The target is the UPF0125 protein Lsai_1036 from Legionellaceae.

Target sequence: MIKVEVVYVPVTKAVVHRALDLKPGATVSDALHASEIYEIHPETRGYSVGIFSKQVSLAHVLKEGDRIEIYRPLILDPKESRRKKANVLSEKNKI

Starting antibody Fv, with VH and VL each numbered sequentially: VH: EVQLVESGGGLVQPGGSLRLSCAASGFDFKYYIMNWVRQAPGKGLEWVGFIRDYFKDETTEYSTSVKGRFTISRDNSKNTLYLQMNSLRAEDTAVYYCARMTKEMGFNFWGQGTLVTVSS VL: DIQMTQSPSSLSASVGDRVTITCRASSSISSLHWYQQKPGKAPKLLIYDTSSLASGVPSRFSGSGSGTDYTLTISSLQPEDFATYYCQQNSSVPITFGQGTKLEIK

All structures and binding effects here were predicted rather than measured, so they may be mistaken.

The first step was VH D28→T in CDR-H1, where the aspartate only grazed target H33. Binding was predicted to stay about the same. The threonine found no lasting contact, although VH K103 now rested against target I95. Position 28 probably lay too near the edge of the interface to matter much, and the starting design remained the current lead.

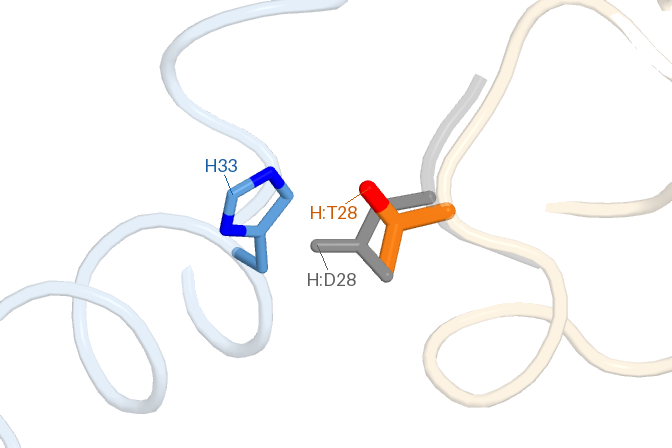
VH D28→T beside target H33, with the old side chain in gray, the new one in orange and target residues in blue. The close-ups each come from a single predicted structure, whose polar contacts are dashed; only those that persist from model to model count as bonds in the text.

The next step paired VH Y32→F in CDR-H1 with VH E104→Q in CDR-H3. Y32 had hydrogen-bonded to target E39 and packed against it. E104 had formed a salt bridge with target R18 and a backbone hydrogen bond to target E36, whose negative charge lay close to its own. The pair was predicted to strengthen binding, and both swaps entered the current lead. F32 kept the packing without the hydrogen bond. Q104 gave up the salt bridge, kept the backbone bond and settled against target I40. Relief of repulsion from E36 was a plausible reason, but neither swap was tested alone.

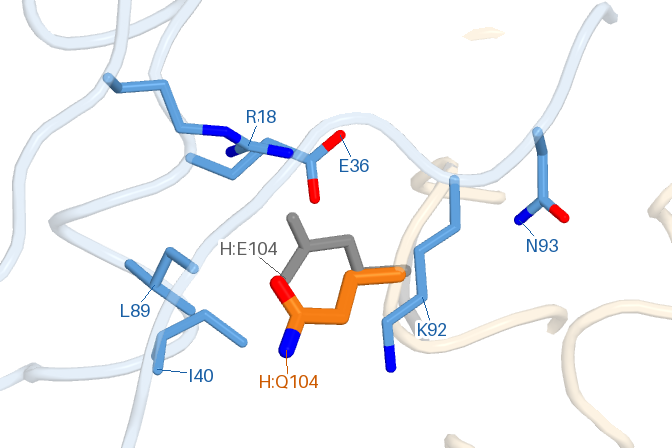
VH E104→Q with target R18, E36, I40, L89, K92 and N93.

VH K103→T shortened a CDR-H3 residue that held target E36 through a backbone hydrogen bond. The predicted effect was neutral, and lysine stayed. Threonine preserved that bond, added a backbone bond to target N93 and reached E36 with its hydroxyl. The extra bonds may only have offset the loss of a positive charge near an acidic surface.

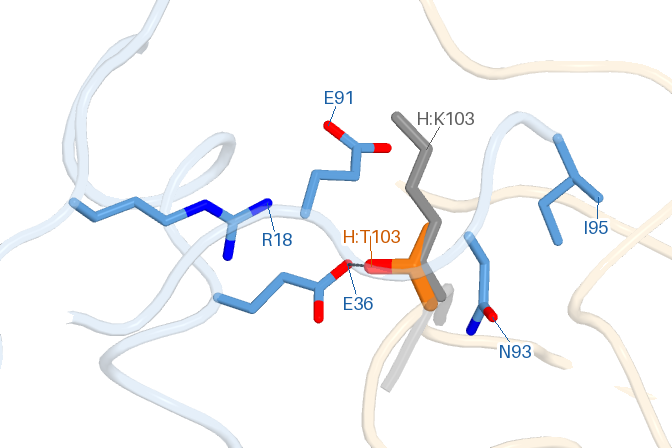
VH K103→T among target R18, E36, E91, N93 and I95.

Two aromatic residues were then replaced together, by VH Y31→S and VH F55→L. Y31, in CDR-H1, had hydrogen-bonded to target D30 and packed against D30 and H33. F55, in CDR-H2, had covered target L22, D30, H33 and A34. Predicted binding was essentially unchanged, so the pair was set aside. S31 touched only H33, and L55 only D30 and A34, while VH Y54 picked up packing and a hydrogen bond with D30. Y54 may have compensated, or one swap may have masked the other.

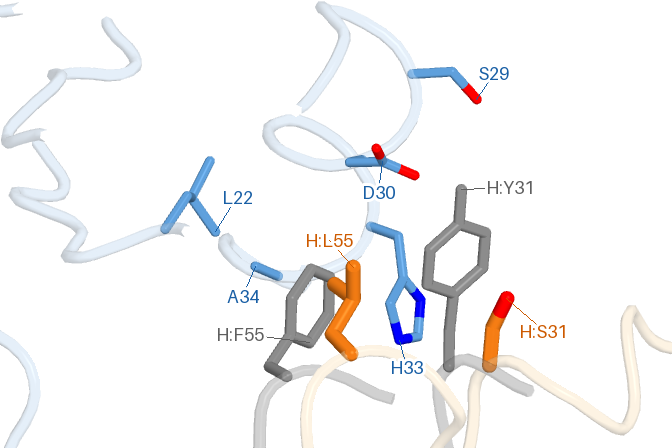
VH F55→L and VH Y31→S with target L22, S29, D30, H33 and A34.

VH F55→Y added a hydroxyl to the ring lying on target L22, D30, H33 and A34. This design was predicted to bind worse and was dropped. Its placement on the target was too uncertain for contacts to be read. One possibility was that the partly nonpolar patch had neither room nor a partner for the hydroxyl.

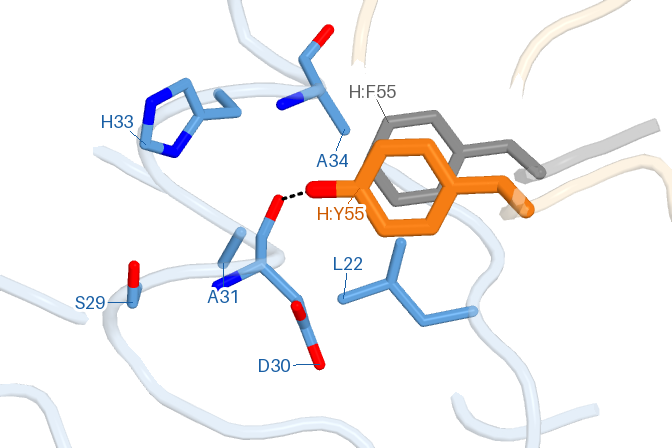
VH F55→Y with target L22, S29, D30, A31, H33 and A34.

The same VH F55→Y swap, at the same patch, was next combined with VL S92→W, at a CDR-L3 serine with no stable target contact. The predicted effect was negative, and neither swap was kept. Again no reliable binding geometry emerged. Since the tyrosine had been unfavorable alone, little could be concluded about the tryptophan except that it did not rescue the design.

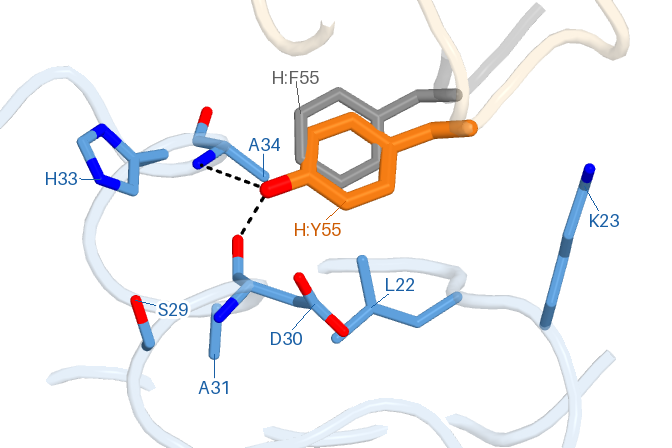
VH F55→Y with target L22, K23, S29, D30, A31, H33 and A34.

In CDR-H3, VH M105→H replaced a methionine packed against target E39 and I40. The swap was predicted to weaken binding, so methionine remained. Histidine held no steady contact, and the losses spread: VH F32 and R100 let go of target E39, and VH K103 lost its bond to target E36. New contacts from VH D28 to target H33 and from VH K30 to target D30 apparently could not compensate. A rigid, polar ring seemed a poor substitute for a flexible, nonpolar chain.

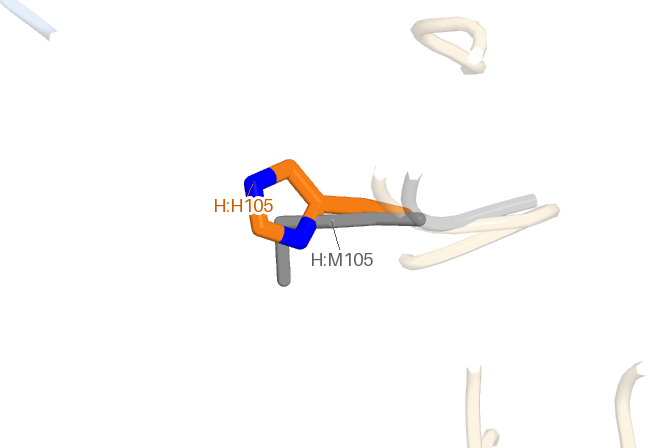
VH M105→H, with the old binder overlaid on the new pose and no target residue near enough to be drawn.

VH K30→R changed a CDR-H1 lysine that just brushed target D30. It made no appreciable difference to predicted binding and was not carried forward. Arginine formed a salt bridge with D30 and VH R52 met target I95, but VH F55 slipped off target H33. Exposed salt bridges often yield little, because both partners must shed water to form them.

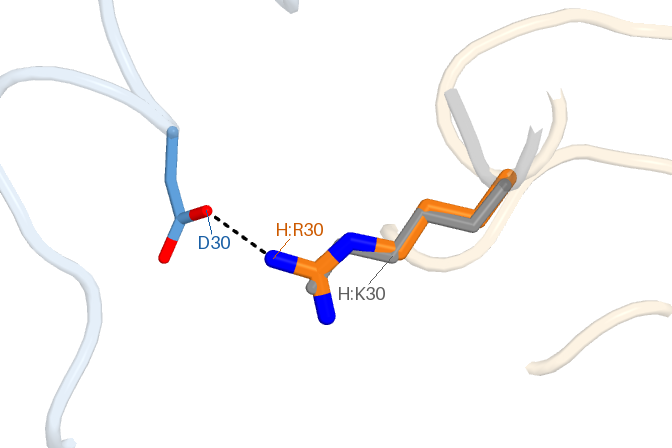
VH K30→R beside target D30.

With VH Y31→H, a smaller ring replaced the tyrosine that bonded to target D30 and leaned on D30 and H33. The predicted effect was negative, and tyrosine was retained. The complex could not be modelled with confidence, so contacts offered no explanation. Histidine may have been unable to reproduce both the reach and the packing of tyrosine.

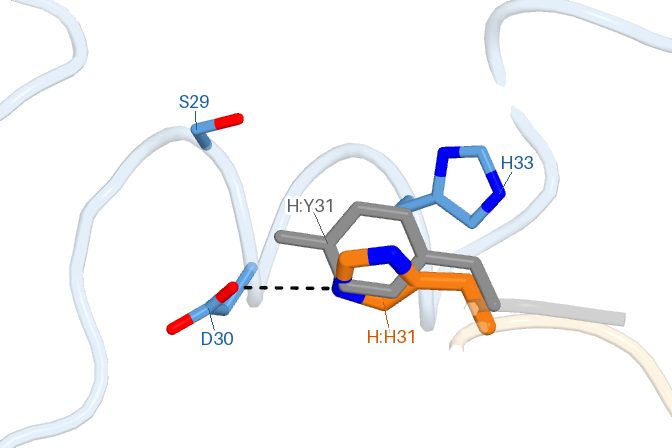
VH Y31→H with target S29, D30 and H33.

VH Y54→D altered a CDR-H2 residue that packed against target K23 and bonded to it through the backbone. The variant was predicted to bind worse and was discarded. The backbone bond survived, but the packing disappeared, and VH F55 lost target H33. Aspartate formed no salt bridge with K23, and its charge may instead have been repelled by nearby target D30.

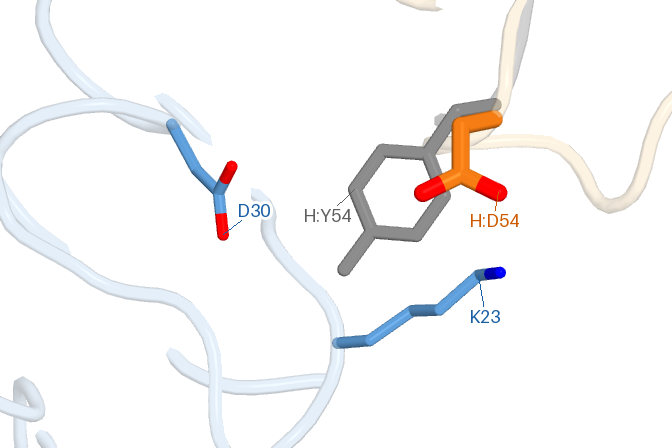
VH Y54→D with target K23 and D30.

VH K103→R returned to the lysine whose backbone bonded to target E36. This swap was predicted to strengthen binding and joined the current lead. Arginine kept the bond, packed against target K92 and hydrogen-bonded to the backbone of target I95. VH R52 also gained packing on I95, and VH Q104 on E36. With its long reach and broad guanidinium group, arginine probably tied the target's C-terminal tail to the E36 region better than lysine or threonine could.

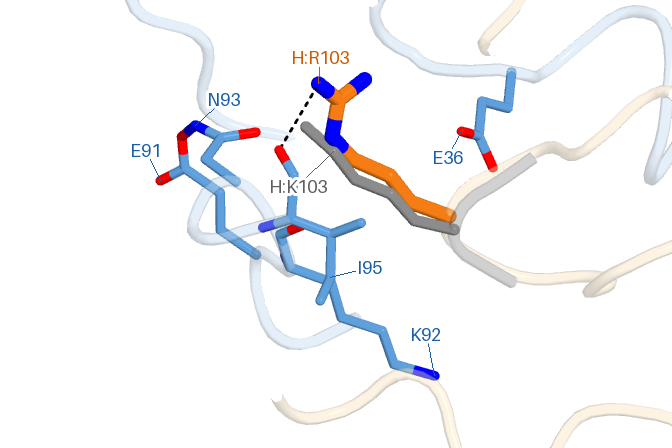
VH K103→R among target E36, E91, K92, N93 and I95.

Two asparagines came in with VH Y31→N and VH T102→N. Y31 had engaged target D30 and H33, while T102, in CDR-H3, had rested on target E36. Binding was predicted to weaken greatly, and both swaps were rejected. No dependable pose was found, and the loss could not be divided between them, though the earlier histidine result made position 31 a suspect.

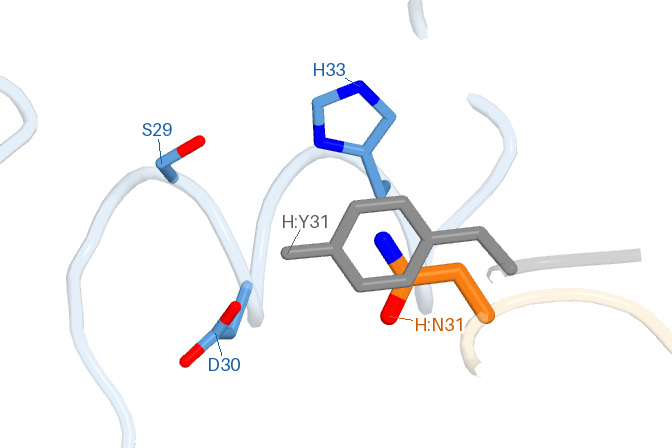
VH Y31→N with target S29, D30 and H33.

VH Y54→E put a longer acid at the position whose backbone bonded to target K23. The predicted effect was strongly negative, and the current lead stood. That bond persisted, but VH F55 came away from target H33 and A34, and VH Q104 lost its packing on target E36. Both acids had now disturbed the neighboring F55, suggesting that negative charge near target D30 unsettled this loop.

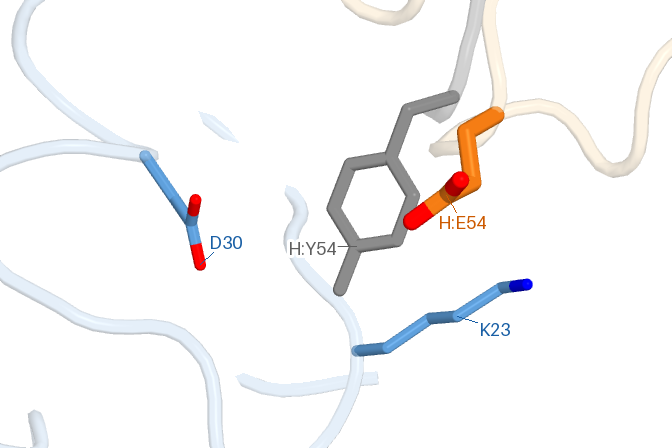
VH Y54→E with target K23 and D30.

VH F55→L was then tried alone, removing the ring that spanned target L22, D30, H33 and A34. The design was predicted to bind better and became the current lead. Leucine touched only D30 and A34, and VH Y31 gained a hydrogen bond to target S29. Meanwhile VH Y54 lost its bond to target K23, and VH Q104 its packing on target E36. The contacts did not clearly explain the gain, but a compact nonpolar side chain may have let Y31 seat better. That would fit the lack of benefit when leucine came with Y31→S, although the background had also changed.

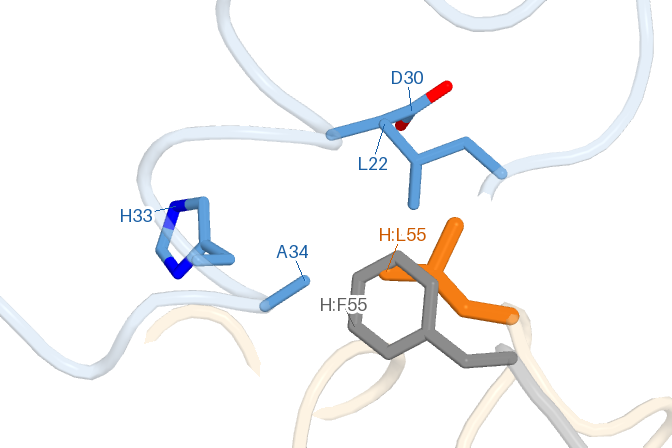
VH F55→L with target L22, D30, H33 and A34.

VH T102→V exchanged a hydroxyl for a methyl group on a residue that by now only skimmed target E36 and E39. The predicted effect was positive, and valine was carried forward. It packed against both glutamates, and VH R103 gained packing on E36. Glutamate has a nonpolar stem beneath its charged tip, and valine probably covered those stems without the cost of burying a polar group.

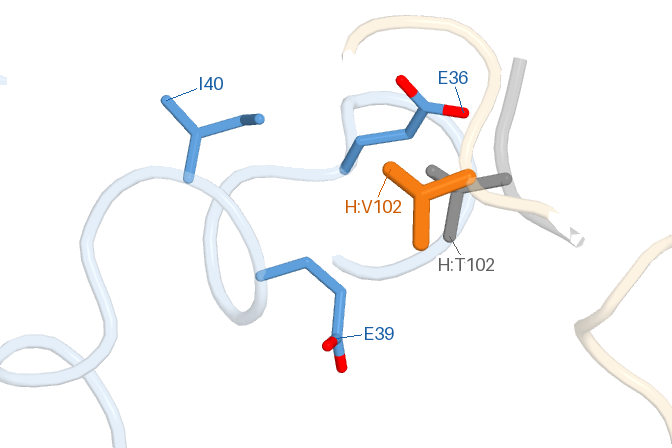
VH T102→V with target E36, E39 and I40.

VH Y31→L replaced a tyrosine that now hydrogen-bonded to target S29 and D30 and packed against D30 and H33. The design was predicted to bind far worse and was dropped. Leucine kept only H33. Although VH Y54 bonded to D30, VH L55 lost target A34 and VH R52 lost target I95. Nonpolar bulk alone seemed insufficient on this polar stretch of helix. Only serine, which also carries a hydroxyl, had been tolerated in place of tyrosine, and then alongside F55→L and without a hydrogen bond of its own.

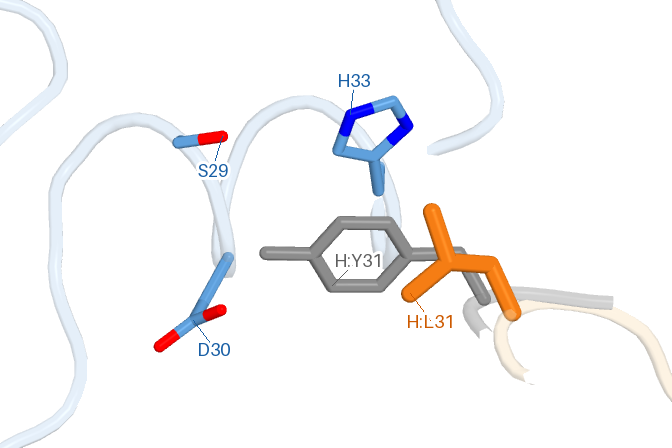
VH Y31→L with target S29, D30 and H33.

VH M105→F placed an aromatic ring where methionine lay against target E39 and I40. This was predicted to weaken binding sharply, and methionine stayed. Phenylalanine touched the same two residues, and the only contact lost was the bond from VH Y31 to target S29, which hardly explained so large a drop. Taken with histidine, the result suggested that the site needed a flexible chain more than a ring.

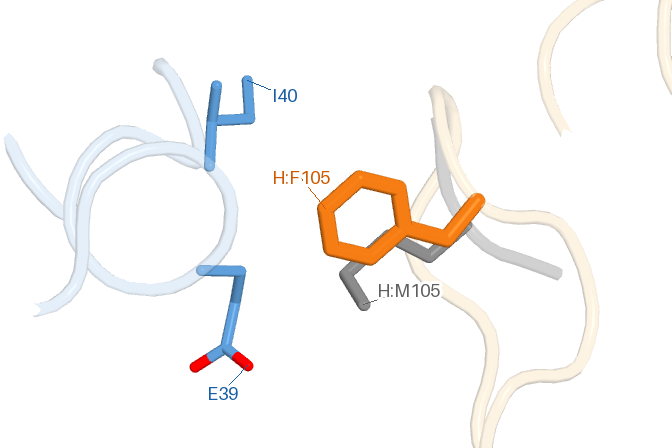
VH M105→F with target E39 and I40.

The best design overall carried VH Y32→F, F55→L, T102→V, K103→R and E104→Q, with VL unchanged. Its interface was modelled confidently, and it was predicted to bind far better than the start.

Final sequence: VH: EVQLVESGGGLVQPGGSLRLSCAASGFDFKYFIMNWVRQAPGKGLEWVGFIRDYLKDETTEYSTSVKGRFTISRDNSKNTLYLQMNSLRAEDTAVYYCARMVRQMGFNFWGQGTLVTVSS VL: DIQMTQSPSSLSASVGDRVTITCRASSSISSLHWYQQKPGKAPKLLIYDTSSLASGVPSRFSGSGSGTDYTLTISSLQPEDFATYYCQQNSSVPITFGQGTKLEIK

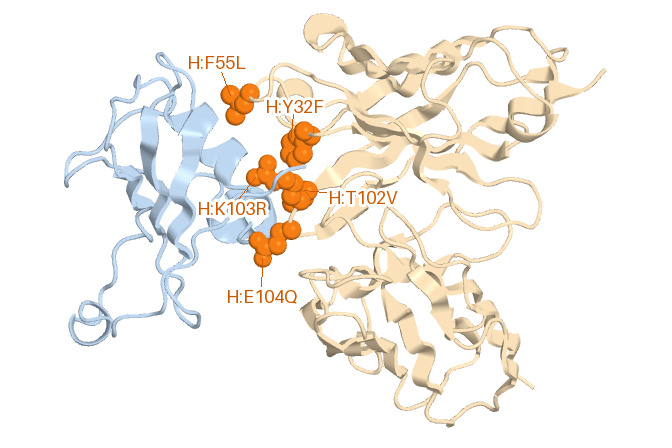
The final complex, with the target in pale blue, the binder in pale orange and side chains that differ from the start as orange spheres.

The predictions favored a binder that met the target's acidic E36 and E39 region with nonpolar packing and well-placed positive charge. VH F32, V102 and a flexible M105 lay against E39, with M105 and a neutral Q104 covering I40. VH R100 and R103 formed salt bridges with E39 and E36 respectively, and the backbones of R103 and Q104 held E36. On the target helix from S29 to A34, the preference was for tyrosine at VH 31, offering both a ring and a hydroxyl, beside a compact leucine at VH 55. VH D57 paired with target K23, while VH F50, R52 and M101 and VL N90 and V93 surrounded target I95, though none of these binder positions was varied.

The predictions argued against acids at VH 54, tyrosine at VH 55, rings at VH 105, and histidine or leucine at VH 31. Asparagines at VH 31 and 102 were disfavored as a pair. Extra polar contacts from R30 or T103 in VH brought no predicted gain, so the fit of a side chain appeared to matter more than how many bonds it made.